Nanobody designs against a DUF3783 domain-containing protein from Eubacteriales

The starting design was a nanobody (VHH) that met the DUF3783 domain through CDR2, CDR3 and its framework.

Target sequence: MERLIYFAAGNPEKKERLSALAAGLNLRLMEVSPLLTGQTIGFLSGIDGFEERPLKPLETPPVLREEALIFSGLTRERLDEVLRALREGGIYISLKAIVTPHNVNWTLAQLCRELEEERSQMQRMQEERK

Starting nanobody: QVQLQESGGGLVQAGESLRLSCAASGGTISDYNMGWFRQAPGKEREFVASITRLDDSTYAMDFVKGRFTISRDNSKNTLYLQMNSLKPEDTAVYYCAADQRYFGLSRPRSYAYWGQGTQVTVSS

Folding the sequences together gives this model.
């Protein structure tokens, strides 16, 4: 039920630190391979009713260039514990989100694009104000 | 459904400080991304600062950065905007806003719930 969903974007130096953090809090860490970026958040979260979508023979999954950390099934208190541990451990991950009814049907790639767009829109507001 | 009420506005002189409050009811503020907006006469409403759900990371526009600080007190279910070194250009109606439709830890593009506003007037 509880799990951390981590995509390393081909730079996994943080995986071992995140694994130790997750183990210390009795949480499952799921590292998402580049082959699974087209899977839904519900499937990656292990939620009943969300099936893996098979990759067709010549299909390439979406390419993600930034790491991401997605929090699934945590209570508010548990999320606060994880966030505190990340801060105290100096572990910075730019794209972070919780699983919600709004995003559970999105693919990981779609969720990451939305997070990037939110960041870009905030930057554009800064530039337009100048 | 959360309801928001701003207070703490008023008339101050340039260089002075004010703290705005946004009291929430019908919902728990720690479940929302929260933000402050302002609208000066004859201008469109503009974003000022935000605080994200649960990790309390903040973002502020450059025109207020270093002068305004957004914060919240979950025990009082209240969002704050500390406004220091106020300038006449800061004169506006200030609105607090909340949203939980988008992701929790990212800065949302829009907000679903709004207060009715509190006037801040900074005289030169």
């Amino acid at each position: 039920m509880e799990r951390l969903i981590y995509f390393a974007a081909g730079n996994p130096e943080k995986k071992e630190r995140l694994s130790a953090l997750a183990a210390g809090l009795n949480l499952r860490l799921m590292e998402v391979s580049p082959l699974l970026t087209g899977q839904t958040i519900g499937f990656l979260s292990g939620i009943d009713g969300f099936e893996e979508r098979p990759l067709k023979p010549l299909e390439t999954p979406p390419v993600l260039r930034e790491e991401a950390l997605i929090f699934s099934g945590l209570t508010r208190e548990r999320l606060d514990e994880v966030l505190r541990a990340l801060r105290e451990g100096g572990i910075y991950i730019s794209l972070k989100a919780i699983v919600t009814p709004h995003n559970v049907n999105w693919t990981l790639a779609q969720l990451c694009r939305e997070l990037e767009e939110e960041r870009s829109q905030m930057q554009r507001m800064q530039e337009e104000r100048k | 459904q959360v309801q928001l009420q701003e207070s703490g506005g008023g008339l101050v002189q340039a260089g002075e400080s004010l703290r705005l409050s946004c009291a929430a009811s019908g919902g728990t503020i720690s479940d929302y991304n929260m933000g402050w907006f302002r609208q000066a006469p004859g201008k469109e409403r503009e974003f000022v600062a935000s605080i994200t759900r649960l990790d309390d990371s903040t973002y502020a526009m450059d025109f207020v950065k270093g002068r305004f600080t957004i914060s919240r007190d979950n025990s009082k279910n209240t969002l704050y905007l500390q406004m220091n070194s106020l300038k006449p250009e800061d004169t506006a109606v200030y609105y607090c806003a909340a949203d939980q439709r988008y992701f929790g830890l990212s800065r949302p593009r829009s907000y679903a719930y709004w207060g009715q506003g509190t006037q801040v007037t900074v005289s030169s």

Numbering runs sequentially along each chain, without an antibody scheme. In CDR2, R53, L54 and D55 lay against target I98, L79 and L83, respectively. In CDR3, F103 sat among target A97, N103, W106, L111, E114 and L115. The nanobody's F47, Y59 and M61 covered the target helix around M122, M125 and Q126.

All structures and effects here were computed, with each mutant's predicted interface compared against that of its parent, the best design so far; nothing was measured. Swaps always refer to the nanobody.

1. With D31A and R107W, the interface was predicted to bind far worse. D31 in CDR1 had no lasting contact, and R107 in CDR3 only grazed target E118. The mutant could not be placed reliably, and such sparse contacts do not explain why.

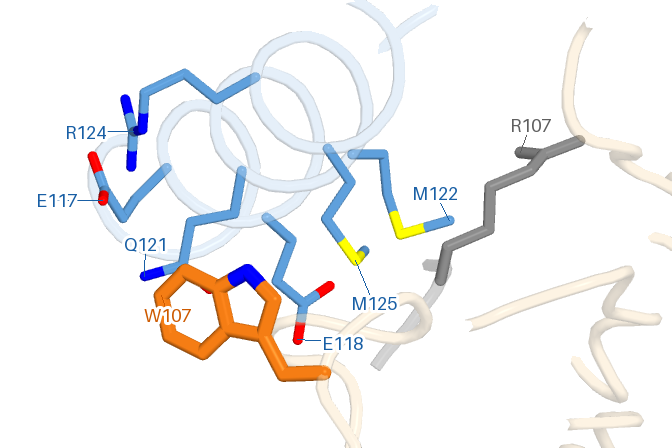
R107W overlaid on the parent's pose near target E117, E118 and Q121, with the old side chain gray, the new one orange and target residues blue. The close-ups each come from a single predicted structure, whose polar contacts are dashed; the text goes by what most predictions agree on, which may be fewer bonds.

2. According to the prediction, G104E with L105F made the nanobody far worse at holding the target. Neither CDR3 position had been in steady contact, and no trustworthy pose emerged. The added bulk or charge may have disturbed the loop as it was then arranged.

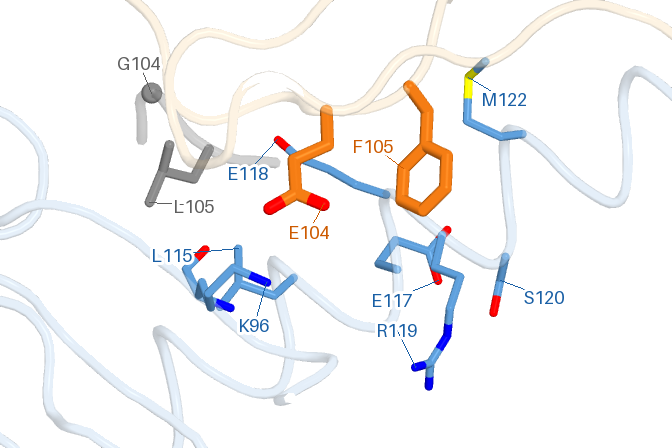
G104E and L105F overlaid on the parent's pose near target K96, L115 and E118.

3. For Y102G, F103L, L105F and A112D together, predicted binding moved upward. Glycine gave up the tyrosine's light contact with target H102 and E118, while the smaller L103 kept hydrophobic contact with target W106, L111, E114 and L115. F105 brushed target E118 and M122, and D112 stayed out of contact. The nanobody's R107 gained a salt bridge to target E118. No single swap could be credited, and all four were carried forward.

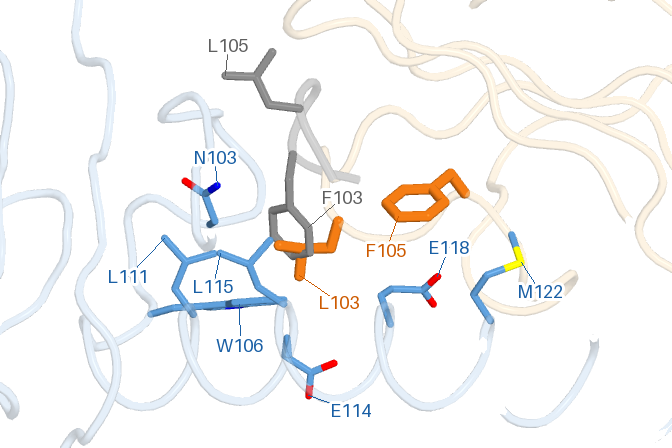
F103L and L105F with target W106, L111, L115 and E118.

4. The L54I, D55G mutant was modelled as a far worse binder than the parent and had no dependable pose. L54 had nestled among target F71, L79, L83, K96 and I98, with a backbone hydrogen bond to target R76, while D55 skimmed target L83. Isoleucine's different branching or glycine's flexibility could have upset this CDR2 fit.

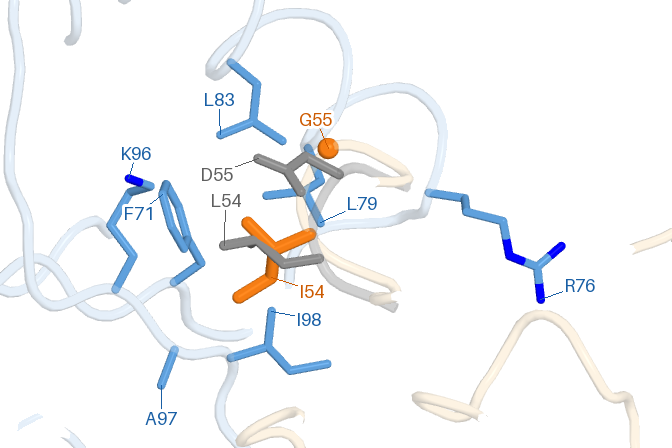
L54I and D55G with target F71, R76, L79, L83 and I98.

5. With D55E, L103R, S106K and R107G, the interface was expected to bind worse. E55 leaned more fully on target L83, and R103 traded hydrophobic contact for salt bridges to target E114 and E118. However, G107 lost its own bridges to those glutamates, K106 lost the serine's hydrogen bonds to target E118, and L54 lost its bond to target R76. The new bridges apparently did not cover these losses.

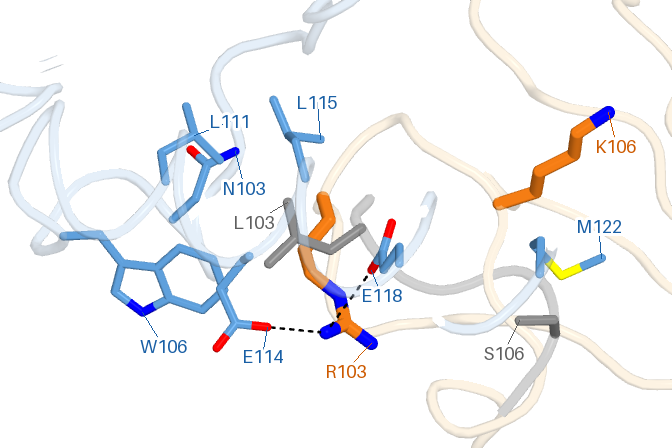
L103R and S106K with target W106, L111, E114 and E118.

6. D55V left the nanobody far worse at holding the target in the prediction, with no reliable placement. The aspartate's faint contact with target L83 does not account for this. Valine, which branches close to the backbone, may suit the CDR2 turn poorly.

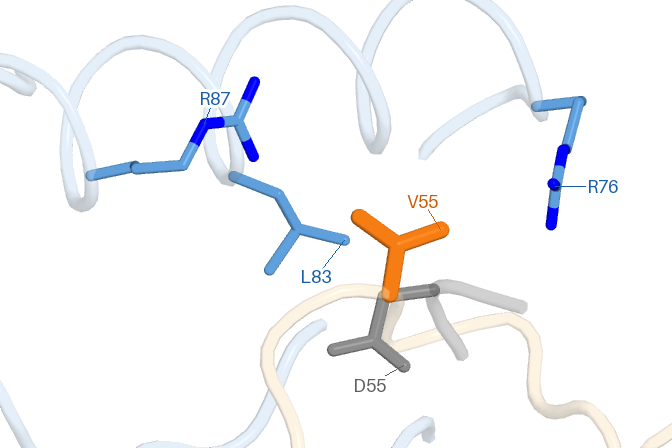
D55V with target R76, L83 and R87.

7. Q100D sent predicted binding sharply upward. The glutamine had simply rested against target H102, whereas the aspartate hydrogen-bonded to it and, through its backbone, to target T100. Neighbouring R101 gained a backbone hydrogen bond to target N103 and contact with target W106, and G102 paired backbone to backbone with target I98.

The shorter side chain seems to have let CDR3 settle against the target's strand and loop. The nanobody's R72 also ceased to sit near the like-charged target R76, while M61 lost contact with target R129 and L103 with target W106. This mutant became the parent.

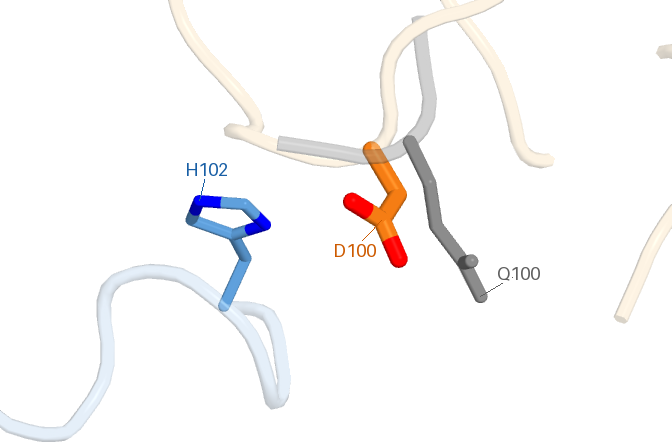
Q100D beside target H102.

8. The Y59F mutant was computed to be about as good a binder as the parent. Removing the hydroxyl cost a hydrogen bond to target Q126, but the ring still lay against target M122 and Q126. The ring therefore seemed the more useful part. Y59 was retained.

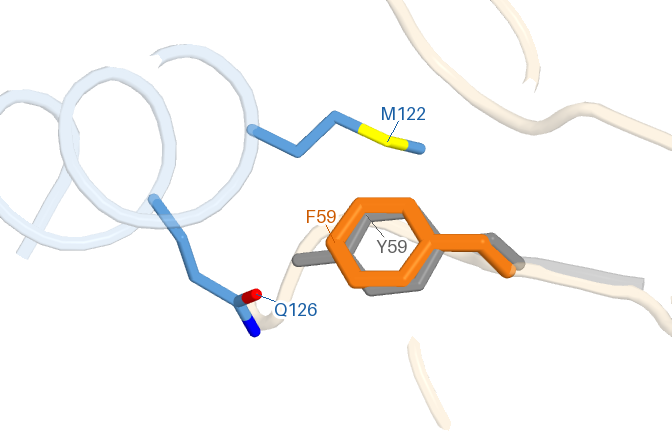
Y59F with target M122 and Q126.

9. With L54G, the interface was predicted to bind far worse, and the pose became uncertain. Glycine removed the side chain that had filled the space among target F71, L79, L83 and I98. This lone swap suggested that L54 was a hydrophobic anchor.

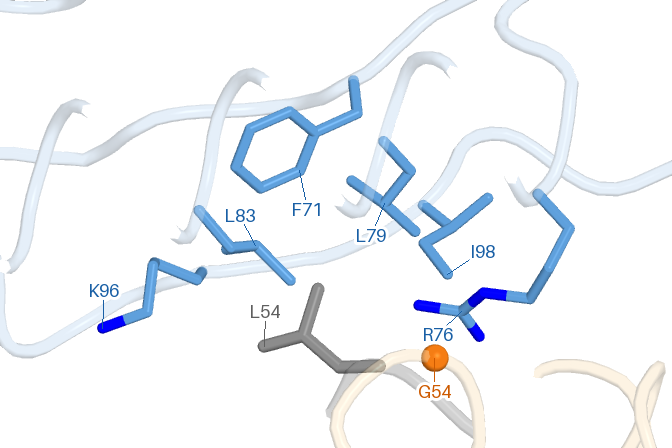
L54G overlaid on the parent's pose among target F71, L79, L83 and I98.

10. According to the prediction, R53W with G102L made the nanobody far worse at holding the target, and no credible pose was found. R53 had lain against target I98 and made a backbone hydrogen bond to target R76, while G102 had paired with the backbone of target I98. Either bulky replacement may have crowded that strand.

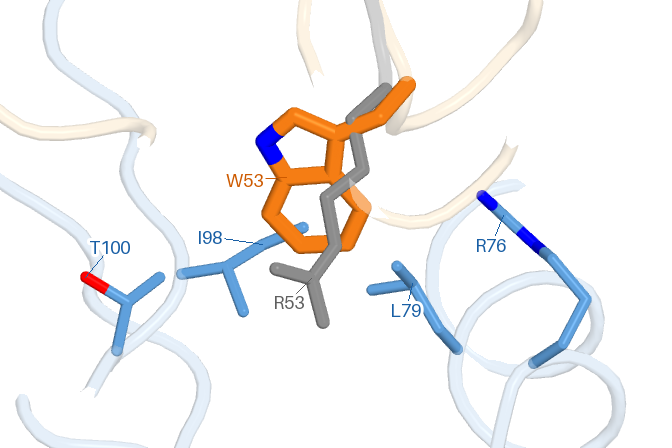
R53W overlaid on the parent's pose near target R76, I98 and T100.

11. For G102Y, which restored the starting residue, predicted binding moved steeply downward. Tyrosine kept the backbone bond to target I98, but D100 lost its bond to target T100, and R101 lost its hold on target N103 and W106. Accommodating the ring probably displaced the preceding stretch of CDR3.

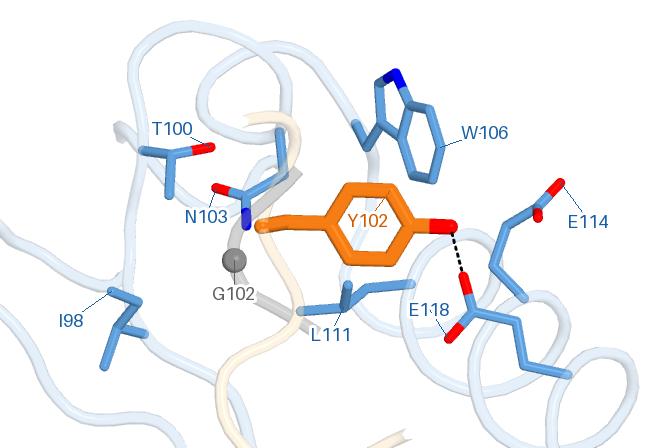
G102Y with target I98, T100, N103 and W106.

12. The mutant with L54P, Y59W, D100L and G102Y was modelled as a far worse binder than the parent and lacked a reliable pose. Proline replaced the leucine anchor, tryptophan enlarged the ring beside target M122, and leucine could not make the aspartate's side-chain bond to target H102. G102Y had already been costly alone, so the other swaps could not be judged individually.

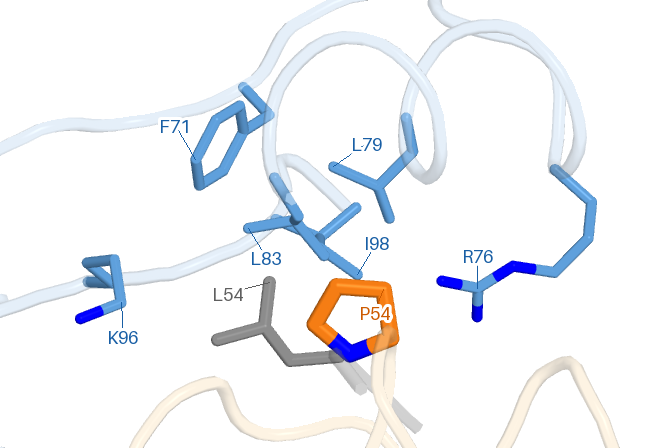
L54P overlaid on the parent's pose near target F71, R76, L79 and L83.

13. With G102A, the interface was expected to bind far worse. Alanine lost the backbone pairing with target I98 and only brushed target T100 and E118. As with tyrosine, D100 and R101 lost their links to target T100, N103 and W106. Even a methyl group seemed too much, pointing to tight space or a backbone shape that favors glycine.

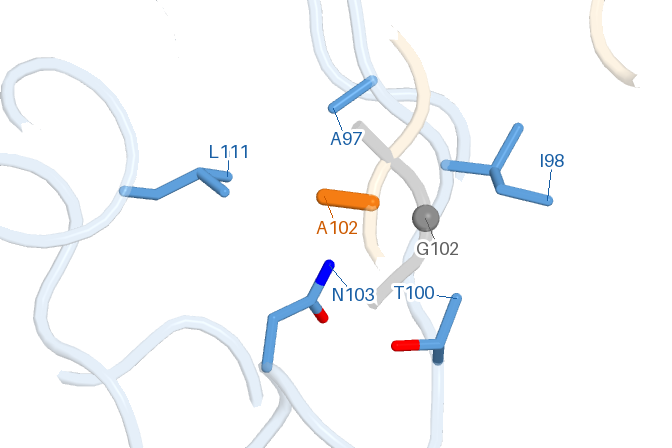
G102A with target A97, I98, T100 and N103.

14. L54F, Y59F, G102D and G104D together made the nanobody far worse at holding the target in the prediction, and its placement was unclear. Both glycines had paired with the target's strand, G102 at I98 and G104 at K96. Y59F had been neutral alone, so the likelier causes were the new aspartates or the larger ring in place of L54.

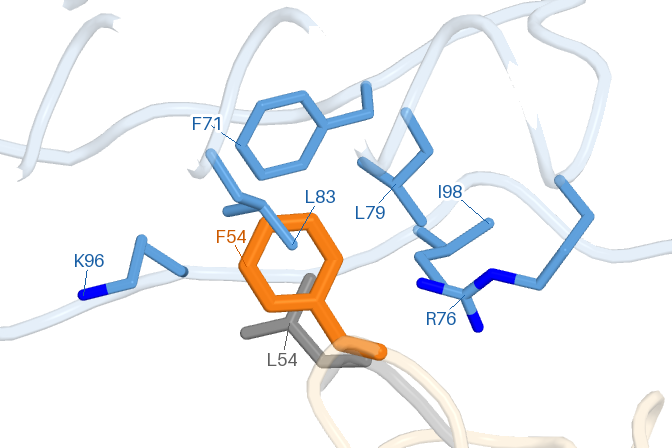
L54F overlaid on the parent's pose among target F71, L79, L83 and I98.

15. S106M moved predicted binding downward. Serine and methionine both made only glancing contact with target E118 and M122. The longer, greasier side chain gained nothing, and the contacts do not explain the decline.

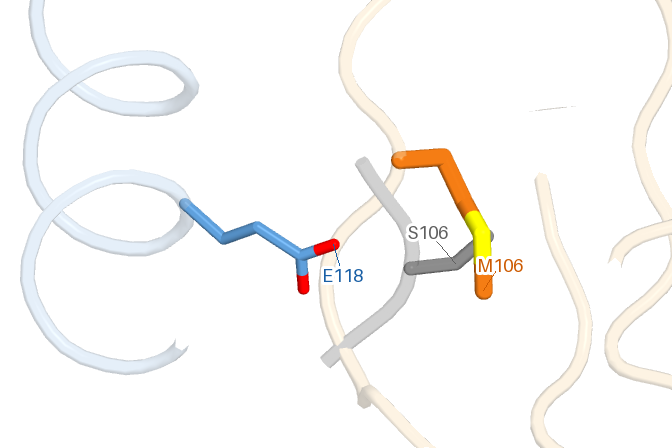
S106M beside target E118.

16. The T52I, G104E mutant was predicted to be a better binder than the parent, and both swaps were kept. Position 52 in CDR2 had no steady contact before or after. E104 preserved the backbone pairing with target K96, lay along that lysine, and added a salt bridge and another hydrogen bond to it. Elsewhere in CDR3, L103 regained target W106, R107 bridged to target E117, and S110 hydrogen-bonded to target E118.

These contacts pointed to E104, although neither swap was tested alone. G104E had also appeared in mutant 2, so its value probably depended on the CDR3 changes made since.

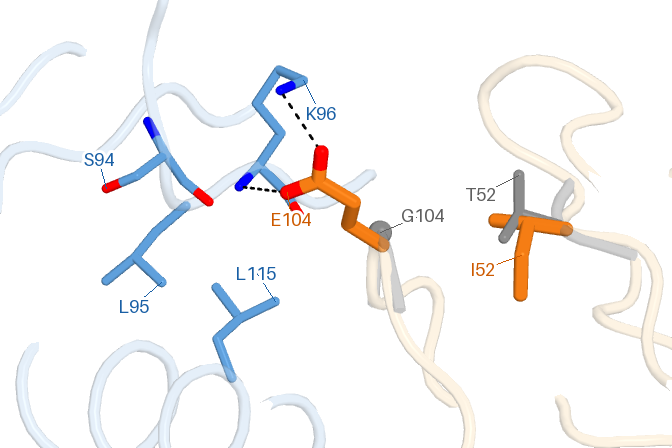
G104E and T52I, with target S94, L95, K96 and L115.

17. With Y59H, D100G, R101E and S106E, the interface was computed to bind far worse, and no convincing pose remained. The swaps removed the side chains by which D100 and R101 had held target H102 and W106, and put a smaller, polar ring where Y59 had met target M122. The new glutamates may also have been repelled by target E118.

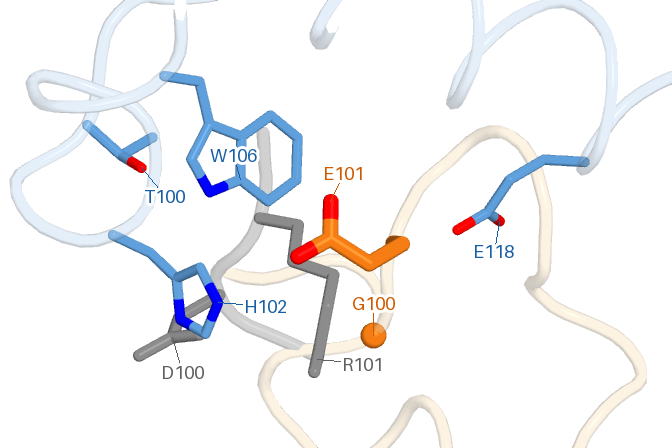
R101E and D100G overlaid on the parent's pose near target T100, H102, W106 and E118.

18. According to the prediction, L54I with G102M made the nanobody far worse at holding the target, again without a reliable pose. One swap reshaped the anchor beside target L79 and L83, and the other added a long side chain beside target I98. The earlier single swaps at 102 suggested that methionine could be enough to explain this; L54I was never tested alone.

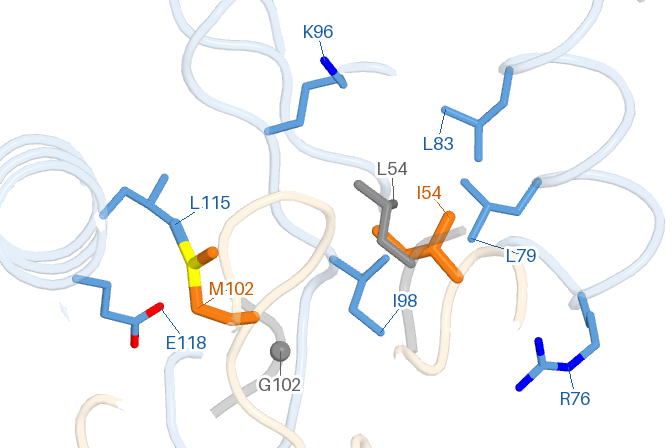
L54I and G102M with target L79, L83, K96 and I98.

The best design overall was mutant 16, carrying T52I, Q100D, Y102G, F103L, G104E, L105F and A112D. It had a confidently modelled interface and was predicted to bind far better than the start.

Final nanobody: QVQLQESGGGLVQAGESLRLSCAASGGTISDYNMGWFRQAPGKEREFVASIIRLDDSTYAMDFVKGRFTISRDNSKNTLYLQMNSLKPEDTAVYYCAADDRGLEFSRPRSYDYWGQGTQVTVSS

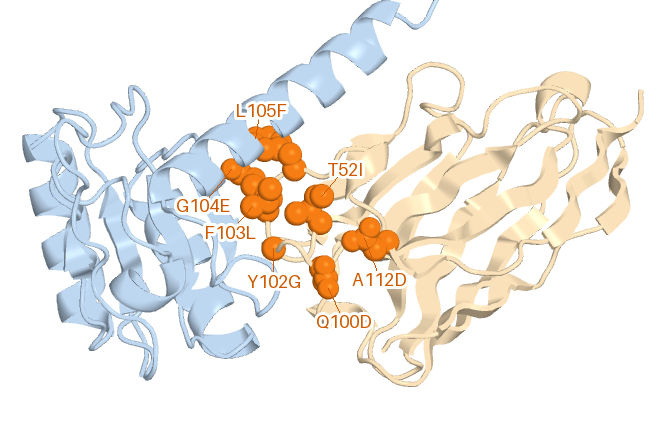
The final complex, with the target pale blue, the nanobody pale orange and side chains that differ from the start as orange spheres.

For this target, the predictions favored a CDR3 lying closely along the strand at K96 and I98 and the loop that follows. That meant aspartate at nanobody position 100 to bond with target H102, and glycine at 102. The best design also placed R101 against target W106, L103 against target L111 and L115, and an acidic E104 against target K96. Its F105 covered target L115, E118 and R119, while the basic R107 met target E114, E117 and E118.

Outside CDR3, the predictions favored leucine at 54 for the hydrophobic patch around target F71, L79 and L83. Tyrosine or phenylalanine served at 59 beside target M122 and Q126. They argued against adding a side chain at 102, removing the one at 54, and placing valine at 55 or methionine at 106.